# Substitutions in a minibinder against a putative quinol monooxygenase

The target is a putative quinol monooxygenase from Gammaproteobacteria.

Target sequence: MSDVPYILLVNATVKPEYLTEVLEAAAVTLAHTLREPGCVAFHQTAYAQDPTHLCFFEYFASEAAHAEHMAQPYTQAFMTLLEGKLMSAPDMQRLTLAYAG

Starting binder: MSEKERIERAIKEAFEKYAKFYNEKEVKEIRENIKKLLEKGLPPKEFVRKLHEMADRDPEKSFFYRMAAGIVVREFN

All structures and binding changes here are computed, not measured, and reflect how a structure prediction model rates each variant's interface.

## 1. Phe63

What does F63K do to the starting design?

The modelled interface deteriorates sharply. The binder's Phe63 rests against the target's Met79, Pro90 and Met92, and with lysine there the model cannot place the binder with confidence. These nonpolar neighbours probably suit a broad aromatic ring far better than a flexible, charged chain. The starting design remains the running best.

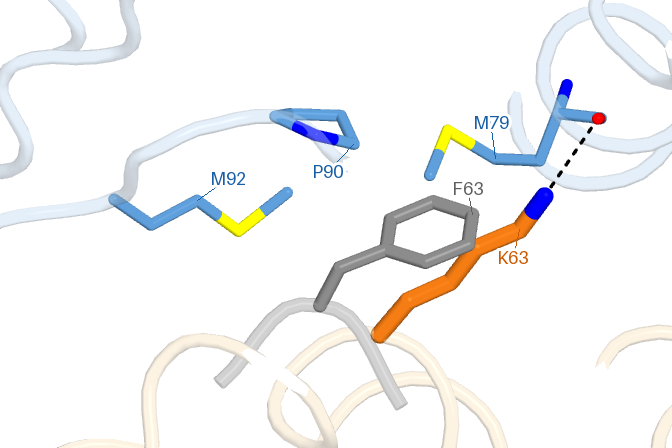
F63K near the target's Met79, Pro90 and Met92, with the old side chain in gray, the new one in orange and target residues in blue. In every panel, a dashed line is a polar contact in that particular model; only those that persist from model to model count as bonds in the text.

## 2. Lys17 and Glu60

How does the candidate K17L/E60K compare?

It is predicted to bind better and becomes the running best. Binder position 17 trades a slight touch on the target's Gln76 for one on Thr80. Position 60 brushes the target's Ala89, Pro90 and Asp91 both before and after, while the binder's His52 stops packing on target Tyr6. Replacing a negative charge with a positive one near Asp91 may help, but no salt bridge appears, and neither substitution can be credited separately.

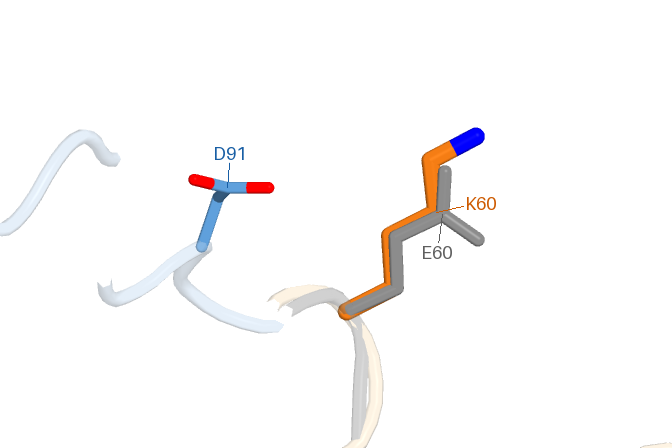
E60K beside the target's Asp91.

## 3. Arg49 and Ser62

What follows from R49I/S62F?

Predicted affinity decreases steeply, so both substitutions are dropped. The binder's Arg49 grazes target Glu63, and its Ser62 hydrogen-bonds to the backbone of target Met92. Neither replacement keeps a steady contact. The backbone hydrogen bond from binder Pro59 to Met92 also disappears, as does packing of binder His52 and Asp56 on target Ala67 and Arg94, respectively. A bulky ring may disrupt the close approach to the Met92 strand, though R49I could contribute too.

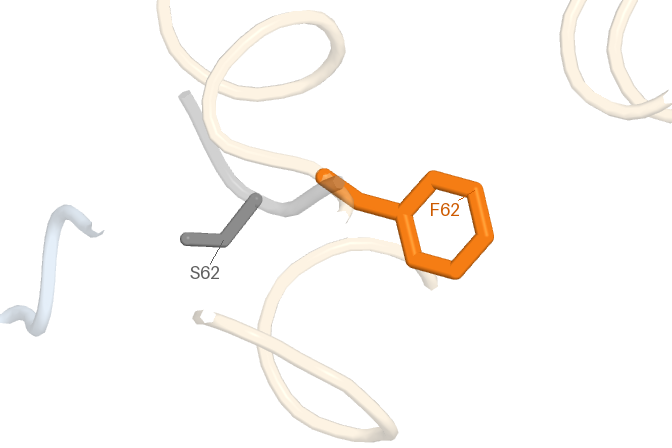
S62F, with the old binder laid onto the new pose and no target residue close enough to draw.

## 4. Lys60

Does K60V change predicted binding?

Yes, it is predicted to diminish binding, and lysine stays. Valine still skims the target's Pro90 and Asp91 but no longer reaches Ala89. The binder's Ser62 now packs on target Met92 instead of hydrogen-bonding to its backbone. Losing that bond or the positive charge near Asp91 could explain the decline, as could valine's weaker preference for helices.

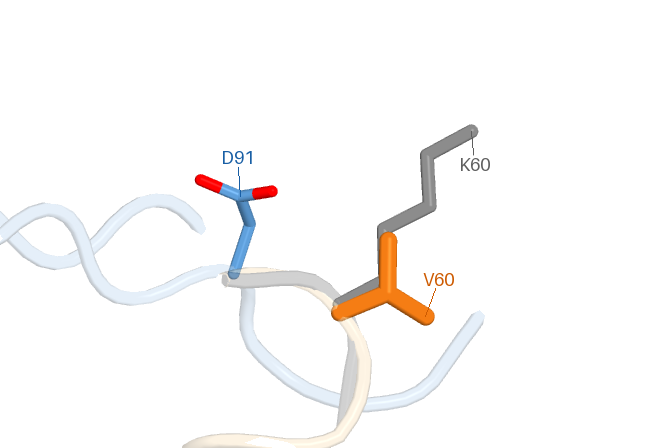
K60V next to the target's Asp91.

## 5. Pro59

What happens with P59I, near the start of the binder's fourth helix?

The modelled interface improves greatly, making this the running best. Proline packs on the target's Gln93 and makes a backbone hydrogen bond with Met92. Isoleucine gives up that bond but packs on both Asp91 and Gln93. The binder's Ser62 gains packing on Met92, and its Arg66 gains hydrogen bonds to target His66 and the Met92 backbone, though Arg66 stops packing on His66 and binder Asp56 loses its bond to target Tyr6. The branched side chain seems to seat the helix better along the target's strand.

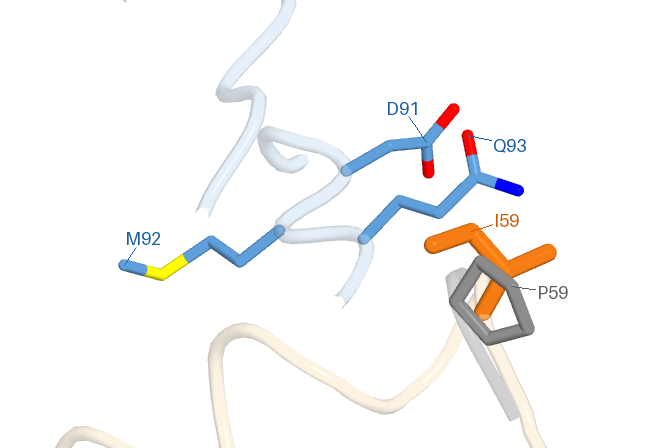
P59I alongside the target's Asp91, Met92 and Gln93.

## 6. Phe21

What is the effect of F21L in the first helix?

The candidate is predicted to bind much worse and is set aside. The binder's Phe21 lies against the target's Leu82, Glu83 and Ala89, whereas the leucine variant has no reliable docked position. Since leucine is also hydrophobic, the size and flat shape of the ring probably matter here.

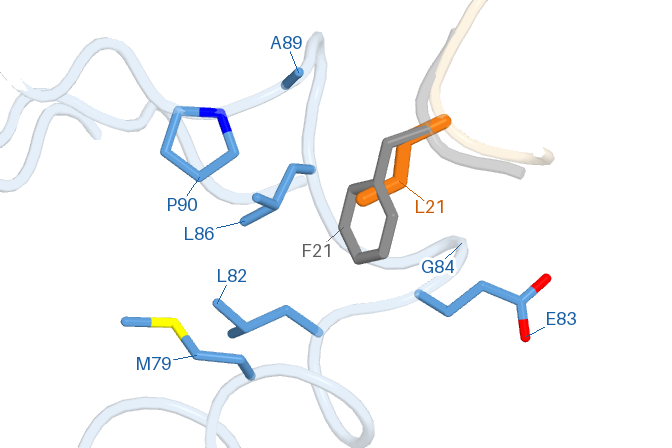
F21L laid onto the earlier design's pose, among the target's Met79, Leu82, Glu83, Gly84, Leu86, Ala89 and Pro90.

## 7. Arg74

How does R74L fare, near the binder's C-terminus?

Predicted affinity increases, and this candidate takes over as the running best. Arginine packs on the target's Ala71, while leucine settles against Ala67 and Glu68 as the binder shifts. The binder's Phe21 gains packing on target Met79, Leu86 and Pro90. In exchange, binder Leu17 and Tyr18 leave target Thr80, and Tyr18 loses a hydrogen bond to the backbone of target Gln76. The benefit may come as much from the better-seated Phe21 as from leucine itself.

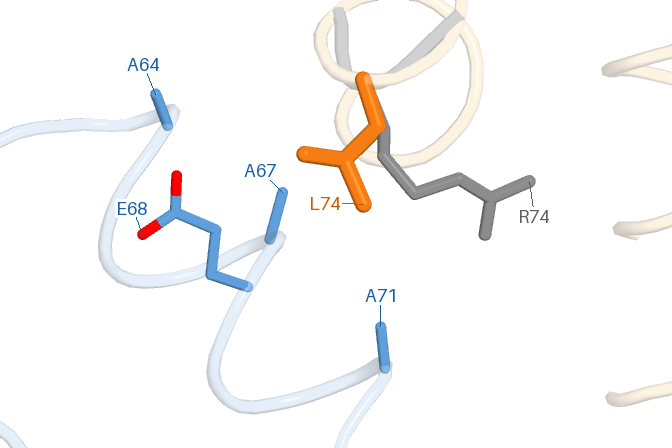
R74L near the target's Ala64, Ala67, Glu68 and Ala71, with the old binder laid onto the new pose.

## 8. Leu74

What does L74K do at the same position?

The modelled interface deteriorates, so leucine is retained. Lysine moves from the target's Ala67 and Glu68 to Ala71, where arginine sat, and the pose shifts again. The binder's Leu17 and Tyr18 return to target Thr80, while its Phe21 packs on Glu83 and loses Met79, Leu86 and Pro90. This reversal suggests that long, positive side chains here favor a poorer seating of the whole binder.

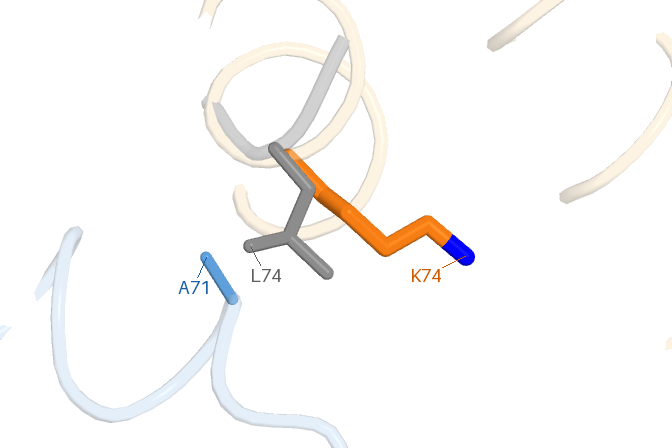
L74K by the target's Ala71, with the old binder laid onto the new pose.

## 9. Arg66

What comes of R66F?

Predicted affinity is essentially unchanged, and the running best keeps arginine. The binder's Arg66 packs on target Met92 and hydrogen-bonds to its backbone. Phenylalanine cannot make that side-chain bond but packs on both Met92 and Arg94, while binder His52 loses packing on target Tyr6 and Glu63. The gains and losses appear to cancel, so arginine's hydrogen bond seems replaceable.

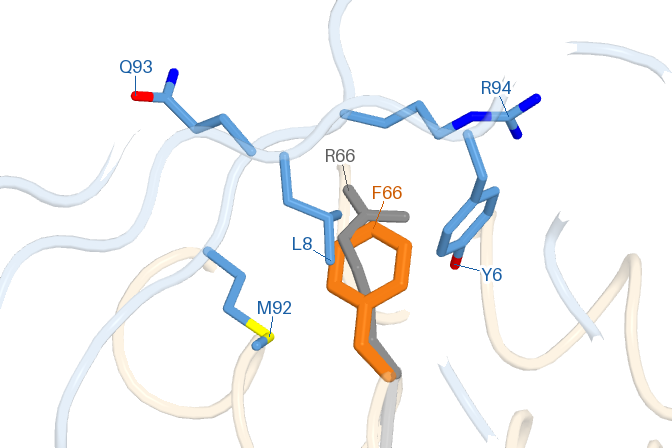
R66F among the target's Tyr6, Leu8, Met92, Gln93 and Arg94.

## 10. Tyr18

How does the interface respond to Y18D?

The substitution is predicted to diminish binding severely and is discarded. The binder's Tyr18 hydrogen-bonds to target Gln76 and packs on Met79. Aspartate loses the bond and only grazes Met79, and new packing between binder Phe63 and target Asp91 does not compensate. Aspartate is probably too short for tyrosine's two roles, and its charge is a poor match for methionine.

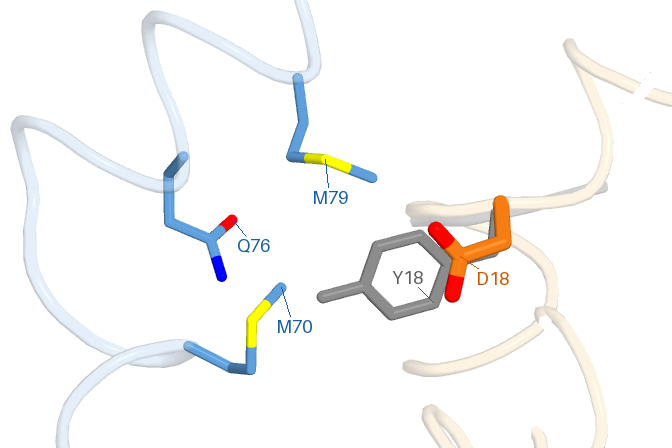
Y18D near the target's Met70, Gln76 and Met79.

## 11. Ala69

What does A69P do within the fourth helix?

Predicted affinity decreases sharply, and alanine stays. Either residue only brushes the target's Glu63. Elsewhere, binder Arg66 gains packing on target Leu8, but His52 and Leu74 lose theirs on target Glu63 and Glu68, respectively. Proline lacks the backbone NH needed for helical hydrogen bonding, so it probably distorts the helix that carries much of the interface.

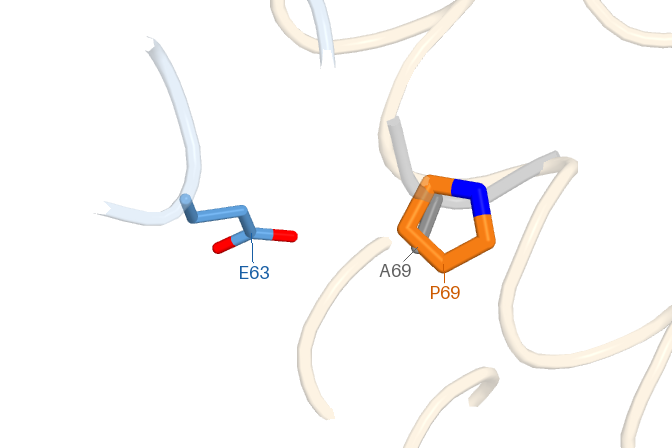
A69P beside the target's Glu63.

## 12. Arg66 and Met67

What is the outcome of R66F/M67Y?

This pair is predicted to bind far worse and is not kept. Binder Phe66 packs on the target's Leu8, Met92 and Arg94, without arginine's hydrogen bond. Binder Tyr67 keeps methionine's contacts with target Met70 and Met92 and adds Met79, while binder Tyr18 loses Met79 and His52 stops packing on target Glu63. Because R66F alone makes little difference, the loss points to M67Y or to the combination. The new tyrosine may crowd Tyr18 away from Met79.

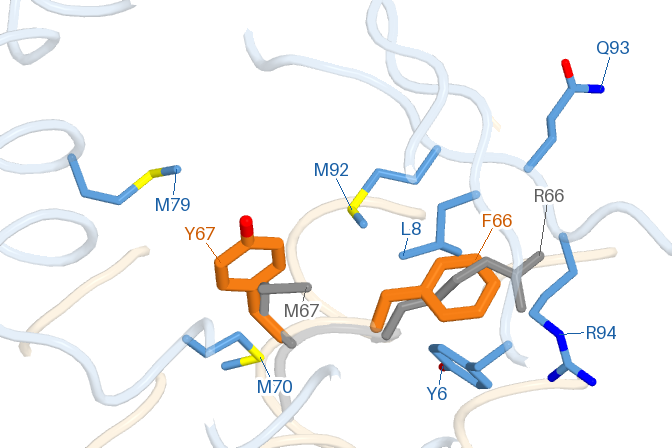
R66F/M67Y among the target's Tyr6, Leu8, Met70, Met79, Met92, Gln93 and Arg94.

## 13. Ser62 and Phe63

How does S62K/F63Y compare with the running best?

The modelled interface deteriorates drastically, and neither substitution is carried forward. The binder's Ser62 bonds to the target's Met92 backbone, and its Phe63 packs on Met79, Pro90 and Met92, but the candidate has no dependable pose. Lysine may be too long, or tyrosine's hydroxyl may be unwelcome in a nonpolar patch. The pair cannot separate these explanations.

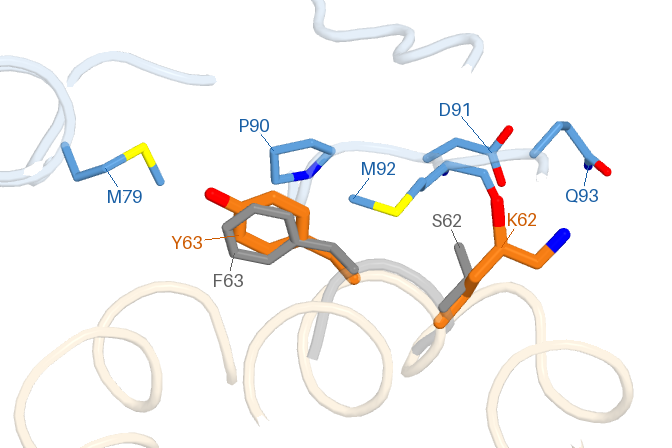
S62K/F63Y near the target's Met79, Pro90, Asp91, Met92 and Gln93.

## 14. Lys36

What about K36A, in the binder's second helix?

The candidate is predicted to bind about as well as the running best, which stays in place. Neither lysine nor alanine has a persistent contact with the target, and alanine suits helices, so there is probably little to gain or lose.

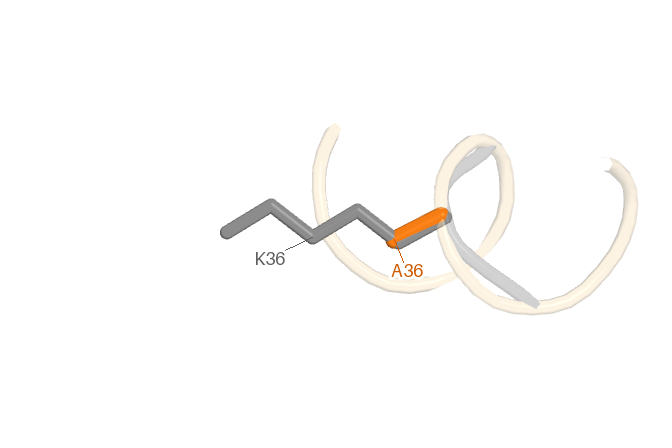
K36A, with no target residue close enough to draw.

## 15. Ala69

What happens with A69M?

It is predicted to bind much worse, so alanine is kept. Where alanine grazes the target's Glu63, methionine packs on Ala67, and the binder shifts. Its Leu17 and Tyr18 regain target Thr80, and Tyr18 bonds to the Gln76 backbone, but Phe21 loses target Met79, Leu86 and Pro90, much as with L74K. Methionine is comfortable in helices, so its bulk is the likelier problem, wedging the binder out of position.

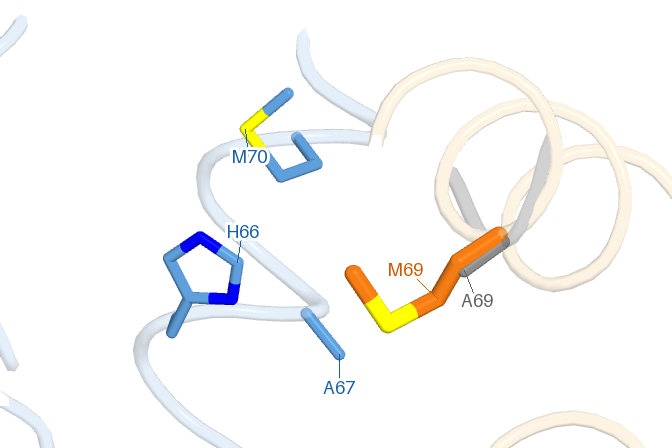
A69M near the target's His66, Ala67 and Met70, with the old binder laid onto the new pose.

## 16. Phe63

What is the effect of F63I?

Predicted affinity decreases greatly, and phenylalanine remains. Isoleucine preserves packing on the target's Pro90 and Met92 but loses Met79. Together with F63K, this suggests that the site needs a side chain both nonpolar and large enough to span the patch.

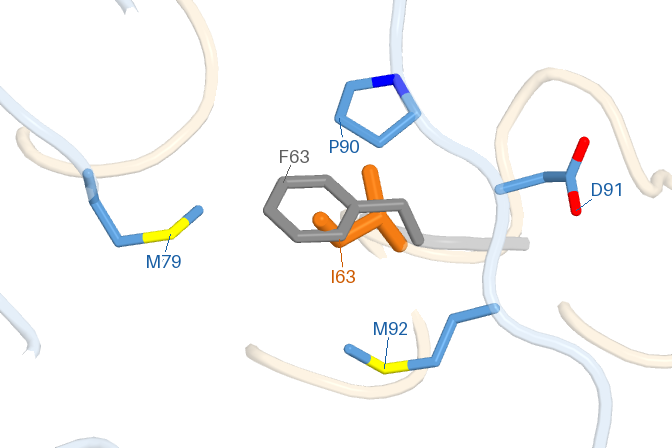
F63I facing the target's Met79, Pro90, Asp91 and Met92.

## 17. Ile59 and Leu74

How does I59N/L74E fare?

The pair is predicted to diminish binding and is not adopted. Binder Asn59 hydrogen-bonds to the target's Asp91 and Gln93 and still packs on Asp91, but loses isoleucine's packing on Gln93. Binder Glu74 only skims target Ala67 and Glu68, perhaps repelled by the latter. The individual effects are unknown, but the new hydrogen bonds do not make the pair a match for the two hydrophobic residues.

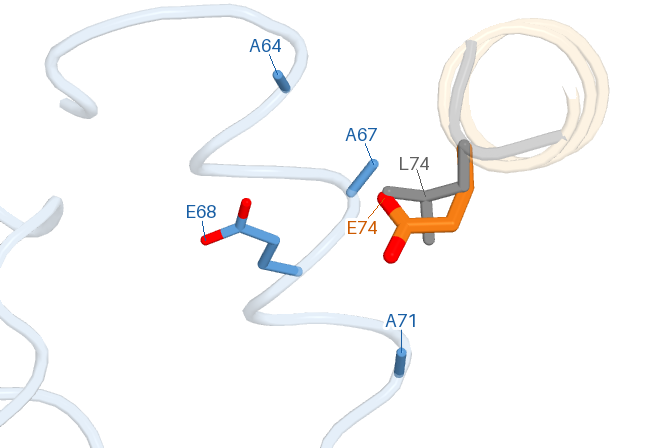
L74E near the target's Ala64, Ala67, Glu68 and Ala71.

## What this target wants from a binder

The best design overall carries K17L/P59I/E60K/R74L. Its modelled interface is confident, and it is predicted to bind far better than the starting design.

Final binder: MSEKERIERAIKEAFELYAKFYNEKEVKEIRENIKKLLEKGLPPKEFVRKLHEMADRDIKKSFFYRMAAGIVVLEFN

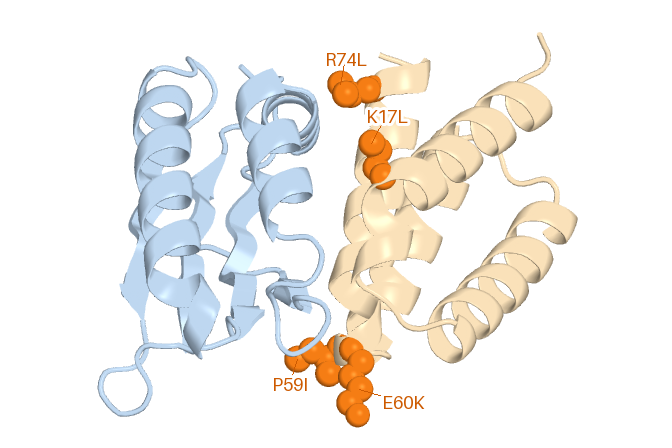
The whole final complex, with the target in pale blue, the binder in pale orange and side chains that differ from the start as orange spheres.

The predictions favor an aromatic core on the binder. Phe21 covers the target's Met79, Leu82, Leu86, Ala89 and Pro90, Phe63 spans Met79, Pro90 and Met92, and Tyr18 pairs packing on Met79 with a hydrogen bond to Gln76. Every smaller or charged replacement tried at these positions is strongly disfavored.

Around that core, the predictions favor hydrophobic side chains at binder positions 59 and 74: isoleucine against the target's Asp91 and Gln93, and leucine against Ala67 and Glu68. Lysine is preferred to valine at binder position 60, and position 66 accepts arginine or phenylalanine against target Met92. Ser62 and Met67 are best retained, although the evidence for each comes from paired substitutions.

The predictions argue against proline or bulk at binder position 69, long positive side chains at 74, and changes that pull Phe21 off its nonpolar patch, even when they add contacts elsewhere.